# Nanobody substitutions against a MarR family regulator

The target is a MarR family winged helix-turn-helix transcriptional regulator from Rhodococcus.

Target sequence: MQLLDIHHRLGLEHRTLTRTIDSALRRHGLTHAKFEILDALVSATTAMAIVPLATKLQRHWTTTSSTVERLEAQGLVTRNKNPDNRRQSLVETTARGRAVYSAAQQSLLTLIESP

Starting nanobody, numbered sequentially along the chain: QVQLQESGGGLVQAGGSLRLSCAASGSTLSYYSMGWYRQAPGKEREFVAGIYWFRVARYADSVKGRFTISRDNAKNTVYLQMNSLKPEDTAVYYCAVILAFGGIRLSFSIDSVDYWGQGTQVTVSS

In silico complex, binder last:
């Protein structure tokens, strides 16, 4: 009974934290998956193809491709064909995408460090 | 259960550089922070540098401008680049993980650390 109760409380605390982070990201039009992609692209400083991006995030490439499409529809990334391999698209952030990413980082920092 | 594997410690002359790394394994949670702490002989363990999962870093005043913390979320690995090392940087350096299960607020205080590494010795000679 007490061990089960402890496991239940830990699960509730984790779900509460996850919901709180997701809510903060949603204010910026982001999901966790979208934030991860923006974070990876900002860190890379260069355009990335879908498969290397998915590998970096330990995600399946189809999931990554779908999320990139959504980010592109929001104007937060662009996709352009790789001139050296026309079967590849290269993904990079837009100026708006970098601004949204920075604002989301600040919101997460405020949430984490608030009294 | 999280397991931490540190590497990169050693002996270096003052003014030199070292790069520490620490890989975390066994965690299935998406949101955790990592940090480096150090303990010199006869002193209390103290915070050196920490980094949130969204890659914002915090530093102790004594290392600002000389040390840089970074993380690779895909490898669950944190790095500490230590430049311009001084003899007072001599200590055992510990990797740490903070899982944030106790609320929405995180800090890098020693009491907030959930898992410690075994430590790696850094010795800076004059």
């Amino acid at each position: 009974m007490q061990l089960l109760d402890i496991h239940h409380r830990l699960g509730l605390e984790h779900r509460t934290l996850t919901r709180t982070i997701d809510s903060a990201l949603r204010r910026h039009g982001l999901t966790h998956a979208k934030f991860e992609i923006l974070d990876a692209l900002v860190s890379a400083t260069t355009a990335m193809a879908i498969v290397p991006l998915a590998t970096k995030l330990q995600r399946h490439w189809t999931t990554t491709s779908s999320t990139v499409e959504r980010l592109e529809a929001q104007g937060l990334v662009t996709r352009n064909k790789n001139p050296d391999n026309r079967r590849q698209s290269l993904v990079e952030t837009t100026a708006r995408g970098r601004a949204v990413y920075s604002a989301a980082q600040q919101s997460l920092l405020t949430l984490i460090e608030s009294p | 259960q999280v397991q931490l594997q540190e590497s990169g410690g050693g002996l270096v002359q003052a003014g030199g550089s070292l790069r520490l790394s620490c890989a975390a394994s066994g965690s299935t949670l998406s949101y955790y922070s990592m940090g480096w702490y150090r303990q010199a002989p006869g002193k209390e363990r103290e915070f050196v540098a920490g980094i949130y999962w969204f890659r914002v870093a915090r530093y102790a005043d004594s290392v600002k401008g000389r040390f840089t913390i970074s993380r690779d979320n895909a490898k669950n690995t944190v790095y500490l680049q230590m430049n311009s090392l001084k003899p007072e940087d001599t200590a055992v350096y510990y990797c740490a993980v903070i899982l944030a299960f106790g609320g929405i607020r995180l800090s890098f205080s020693i009491d907030s650390v959930d898992y410690w590494g075994q430590g790696t010795q850094v010795t800076v000679s004059s």

Every structure and effect on binding described here comes from computation rather than experiment.

## The CDR3 loop

Binder L106 rests against target I112, and their backbones share a hydrogen bond. Is L106I predicted to undermine what the starting design does well?

Result: No, it builds on it and becomes the reference, the design that subsequent candidates modify and are compared with. The contacts are unchanged, though isoleucine's branching near the backbone may favor the extended shape needed for pairing.

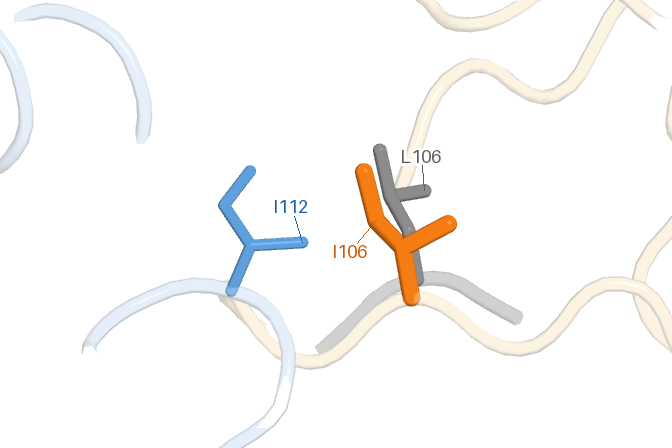
L106I beside target I112, with the old side chain gray, the new one orange and target residues blue. Dashes in these pictures mark polar contacts in a single prediction; only those that persist from model to model count as bonds in the text.

Binder F101 lies against target L10 and E13. Would you classify F101R as affinity-enhancing, affinity-reducing or neutral in the model?

Result: Affinity-enhancing, as predicted, and it becomes the reference. Arginine only grazes target E13 and L17, while binder R105 gains contact with target E113. Attraction to the acidic E13 may contribute, although no salt bridge appears.

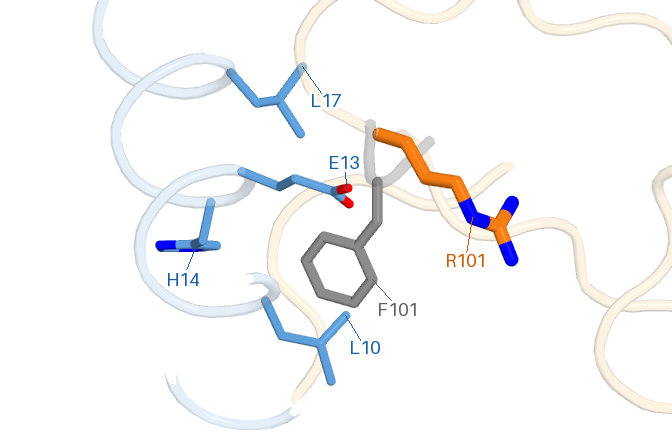
F101R with target L10, E13, H14 and L17.

## CDR2 aromatics and CDR3 side chains

Binder F54, in CDR2, nestles among target F35, L108, L109 and I112, and its backbone hydrogen-bonds to target Q105. If we make F54Y, do we lose predicted affinity?

Result: Yes, it falls sharply, and no reliable binding arrangement emerges. This hydrophobic pocket probably lacks the room or a polar partner for the added hydroxyl.

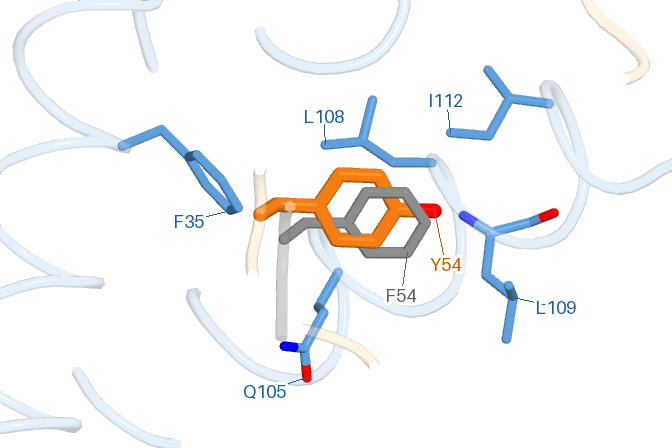
F54Y with target F35, Q105, L108, L109 and I112.

Binder I110, in CDR3, has no lasting contact with the target. Is I110V a help, a hindrance or neither for predicted binding?

Result: Neither, really, so the reference keeps isoleucine. Valine also stays clear of the target, which may explain the tolerance, although binder R105 gains a hydrogen bond to the backbone of target E113.

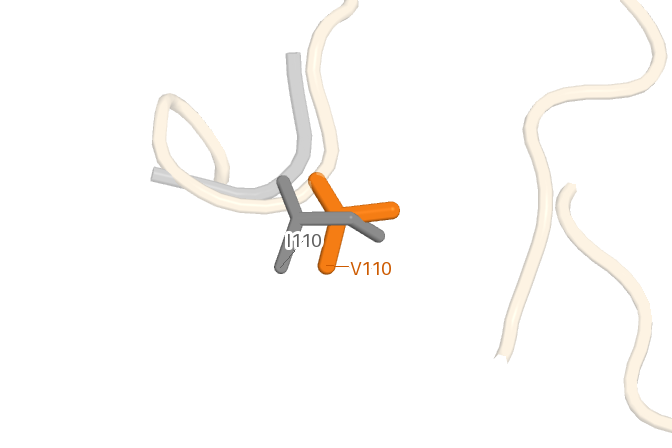
I110V, with no target residue near enough to draw.

Binder Y52, in CDR2, covers target L109, I112 and E113 and hydrogen-bonds to E113. Is Y52N expected to undermine the reference's binding?

Result: Yes, severely, and the complex cannot be modelled with confidence. Asparagine can form hydrogen bonds, but probably lacks the reach and broad ring needed here.

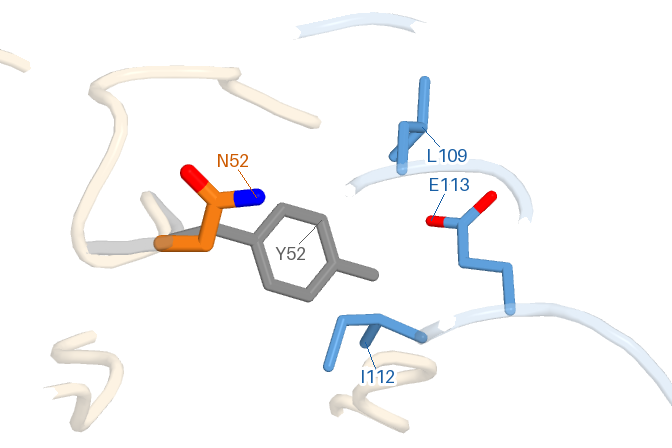
Y52N laid onto the earlier design's pose, with target L109, I112 and E113.

Binder R105, in CDR3, leans on target E113 and S114. Is R105I predicted to enhance affinity, reduce it or leave it alone?

Result: It reduces predicted affinity and is dropped, even though isoleucine touches target I112, E113, S114 and P115. Broader contact apparently cannot replace a long, positively charged side chain near the acidic E113.

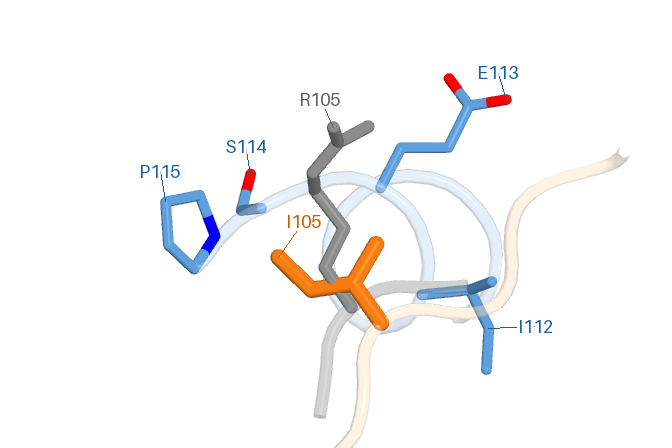
R105I with target I112, E113, S114 and P115.

Binder F54 sits against target F35, L108, L109 and I112. Does F54V cost us predicted affinity?

Result: Yes, a great deal. Valine keeps the backbone bond to target Q105 and touches Q105, L108 and L109, but misses F35 and I112. Binder I106 also loses its packing against target I112, and binder R58 against target L109. New CDR3 hydrogen bonds do not compensate for what is probably an underfilled pocket.

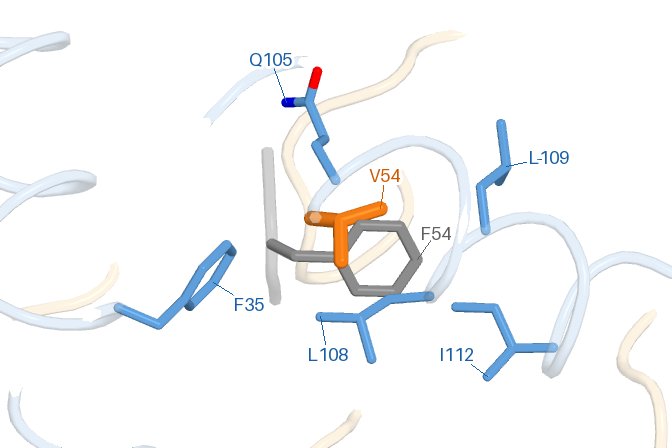
F54V with target F35, Q105, L108, L109 and I112.

## CDR1 and the neighboring loops

Binder Y32 and S33 in CDR1, like I110 in CDR3, make no persistent target contact. What is your verdict on Y32N/S33A/I110V for predicted binding: help, hindrance or neither?

Result: A help, and all three enter the reference. None of the new residues engages the target, so the effect is probably indirect, through loop shape. Binder R105 gains contact with target I112 and a hydrogen bond to the T110 backbone, and binder I106 gains a backbone bond with target S114. Binder R58 loses contact with target L109. I110V alone was neutral, but no single substitution can be credited.

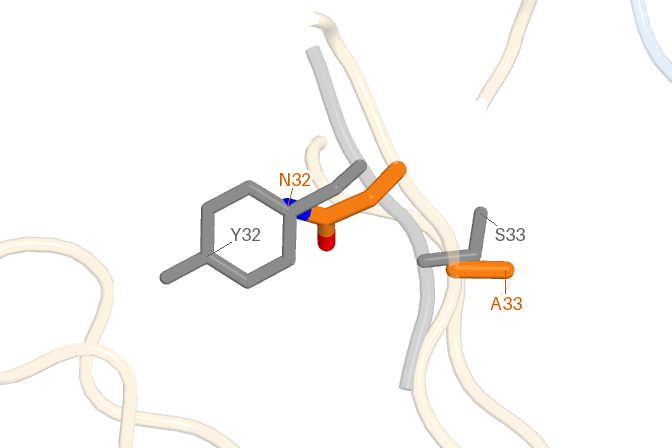
Y32N/S33A, with no target residue near enough to draw.

Binder R105 now hydrogen-bonds to the backbone of target T110 and E113 and touches I112, E113 and S114. Does R105K undermine the modelled binding?

Result: No, it keeps pace, and the reference retains arginine. Lysine bonds to the backbone of target T110 and L111 and touches L111, I112 and S114. Either long, positive hydrogen-bond donor seems to suit this helix end, where backbone carbonyls are typically exposed.

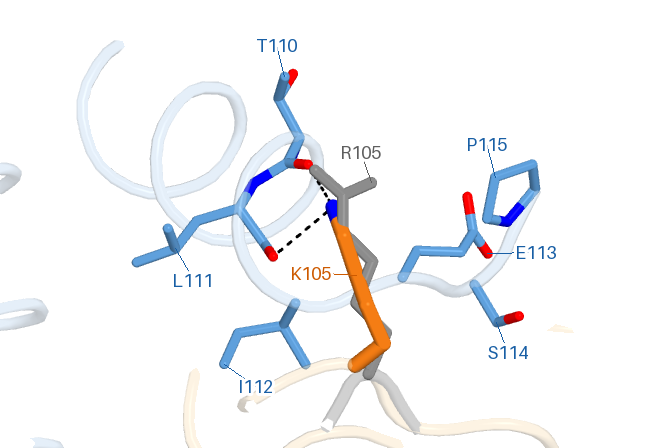
R105K with target residues T110 through P115.

Binder F54 still contacts target F35, L108, L109 and I112. How would you classify the predicted effect of F54L: enhancing, reducing or neutral?

Result: Strongly affinity-reducing in the model. Leucine keeps target F35, L108, L109 and the backbone bond to Q105, but both it and binder I106 lose packing against target I112. Alongside valine and tyrosine, this suggests that the pocket needs phenylalanine's particular size and nonpolar ring.

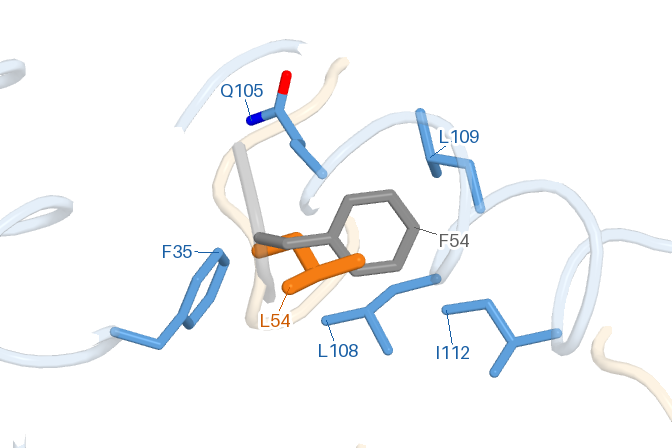
F54L with target F35, Q105, L108, L109 and I112.

In CDR2, binder W53 touches target I21 and I112, while binder R55 forms a salt bridge with target D39 and hydrogen-bonds to its backbone and to S43. Binder R105 bonds to the backbone of target T110 and E113. If we make W53F/R55Y/R105M, do we lose predicted affinity?

Result: Yes, it falls, and the set is discarded. F53 keeps only target I21. Y55 touches target F35, E36 and D39 and hydrogen-bonds to E36, but forms no salt bridge. M105 touches only target P115. Any of these changes could contribute.

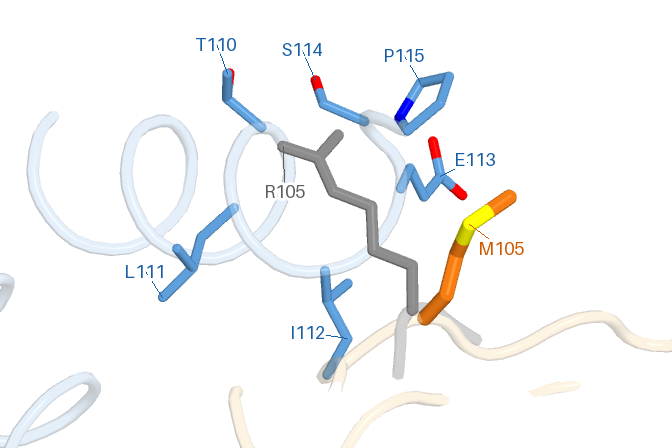
R105M with target residues T110 through P115.

Binder Y52 spans target L109, I112 and E113, with a hydrogen bond to E113. Would Y52K help predicted binding, hinder it or do neither?

Result: A major hindrance, leaving no trustworthy model of the complex. Lysine could in principle pair with target E113 but, like asparagine, it lacks the ring that probably matters for covering L109 and I112.

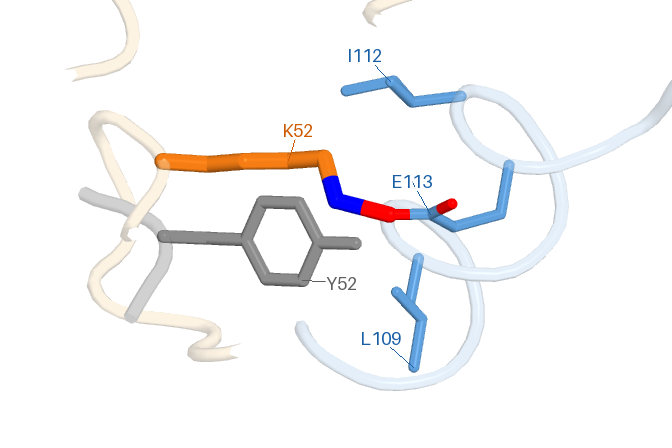
Y52K with target L109, I112 and E113.

Binder L29, in CDR1, only brushes target H14. Is L29F predicted to undermine the reference?

Result: No, it holds level, and leucine stays. Phenylalanine makes fuller contact with target H14, but this spot seems to contribute little.

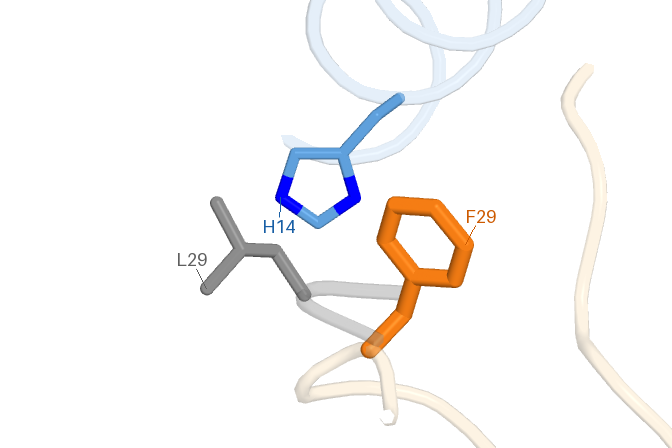
L29F with target H14.

## Around target I112, D39 and E113

Binder W53 bridges target I21 and I112. Is W53I affinity-enhancing, affinity-reducing or neutral in the prediction?

Result: Heavily affinity-reducing, with no dependable placement predicted for the nanobody. Isoleucine is hydrophobic but probably too small to span both residues. Even phenylalanine, in the earlier triple substitution, reached only I21.

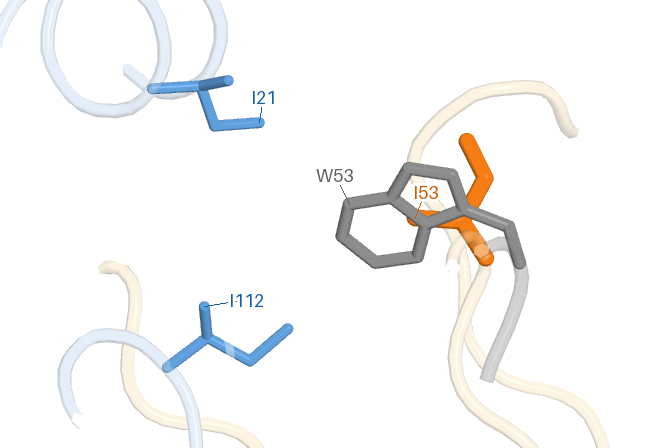
W53I with target I21 and I112.

Binder I106 lies against target I112 and forms backbone hydrogen bonds with I112 and S114. With I106Y, do we lose predicted affinity?

Result: Yes, it falls. Tyrosine still touches target I112, but both backbone bonds disappear, as does the bond from binder R105 to target T110. Binder W53 trades target I112 for F35 and L108. The bulky ring probably pushes the paired backbones apart.

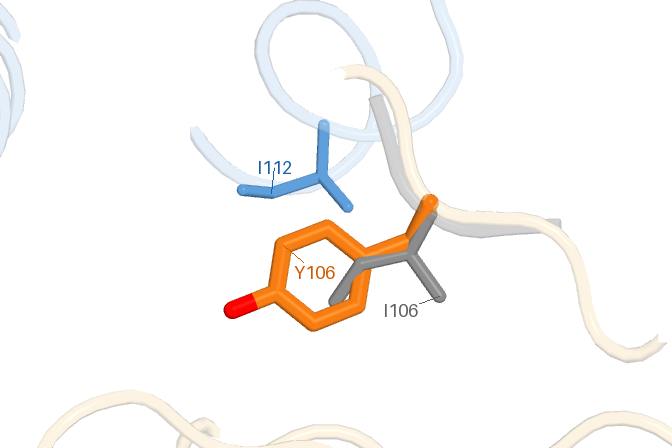
I106Y with target I112.

Binder R55 forms a salt bridge with target D39 and hydrogen-bonds to the D39 backbone and S43. Your verdict on R55K for predicted binding: help, hindrance or neither?

Result: A help, and it joins the reference. Lysine keeps the salt bridge and the S43 bond and packs against D39, giving up the backbone bond. Binder Y31 loses contact with target H32. The slimmer charged group may fit better, though the contacts do not clearly explain the gain.

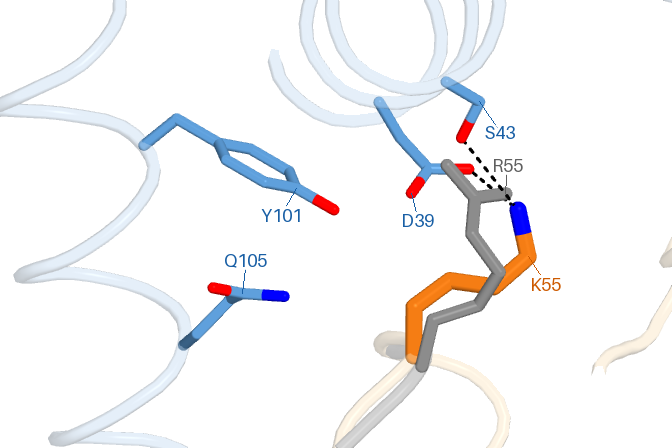
R55K with target D39, S43, Y101 and Q105.

Binder R58, in CDR2, forms a salt bridge with target E113. Is R58N expected to undermine what the reference does well?

Result: Yes, by a wide margin. Asparagine makes no lasting target contact, binder Y52 loses both its bond and its packing with target E113, and binder W53 shifts from target I112 to F35 and L108. The salt bridge probably also holds E113 in place for Y52.

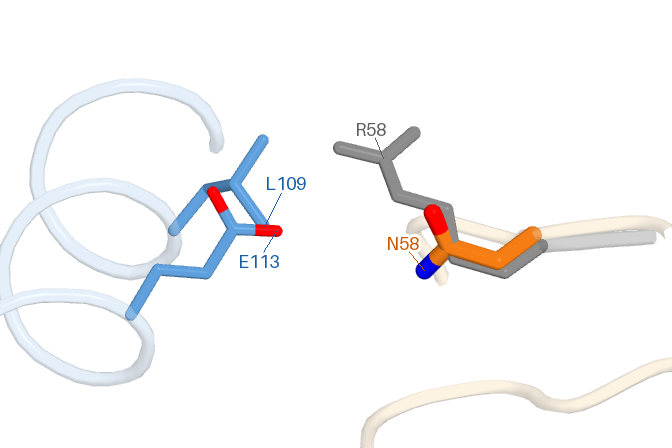
R58N with target L109 and E113.

## The whole interface

The best design carries Y32N/S33A/R55K/F101R/L106I/I110V. Its interface is modelled with confidence, and it is predicted to bind far better than the starting nanobody.

Final sequence: QVQLQESGGGLVQAGGSLRLSCAASGSTLSYNAMGWYRQAPGKEREFVAGIYWFKVARYADSVKGRFTISRDNAKNTVYLQMNSLKPEDTAVYYCAVILARGGIRISFSVDSVDYWGQGTQVTVSS

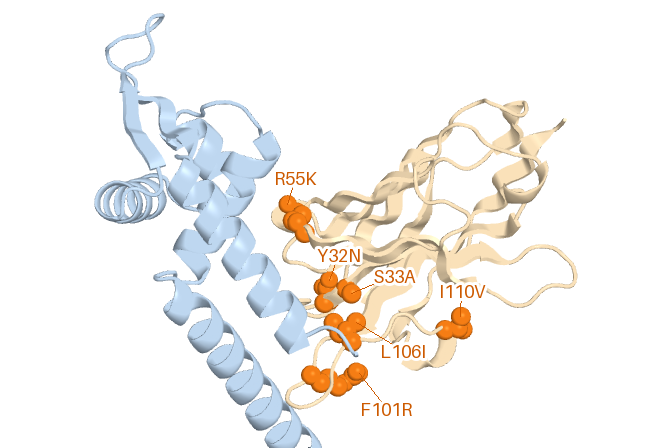
The final complex, with the target pale blue, the binder pale orange and side chains that differ from the start as orange spheres.

The predictions favor an aromatic CDR2 core. Binder F54 fills the pocket formed by target F35, L108, L109 and I112, W53 spans target I21 and I112, and Y52 covers target L109 and I112 while bonding to E113. Positive charges flank this core, with binder K55 at target D39 and binder R58 at target E113.

In CDR3, they favor isoleucine at binder 106, pairing with the backbone of target I112 and S114, arginine or lysine at 105, and arginine over phenylalanine at 101. Binder positions 29 and 110 tolerate the hydrophobic swaps tried.

The changes to avoid, by these predictions, are replacing the rings at binder 52 to 54, adding a hydroxyl at 54, removing the charge at 58 or 105, and placing a bulky ring at 106.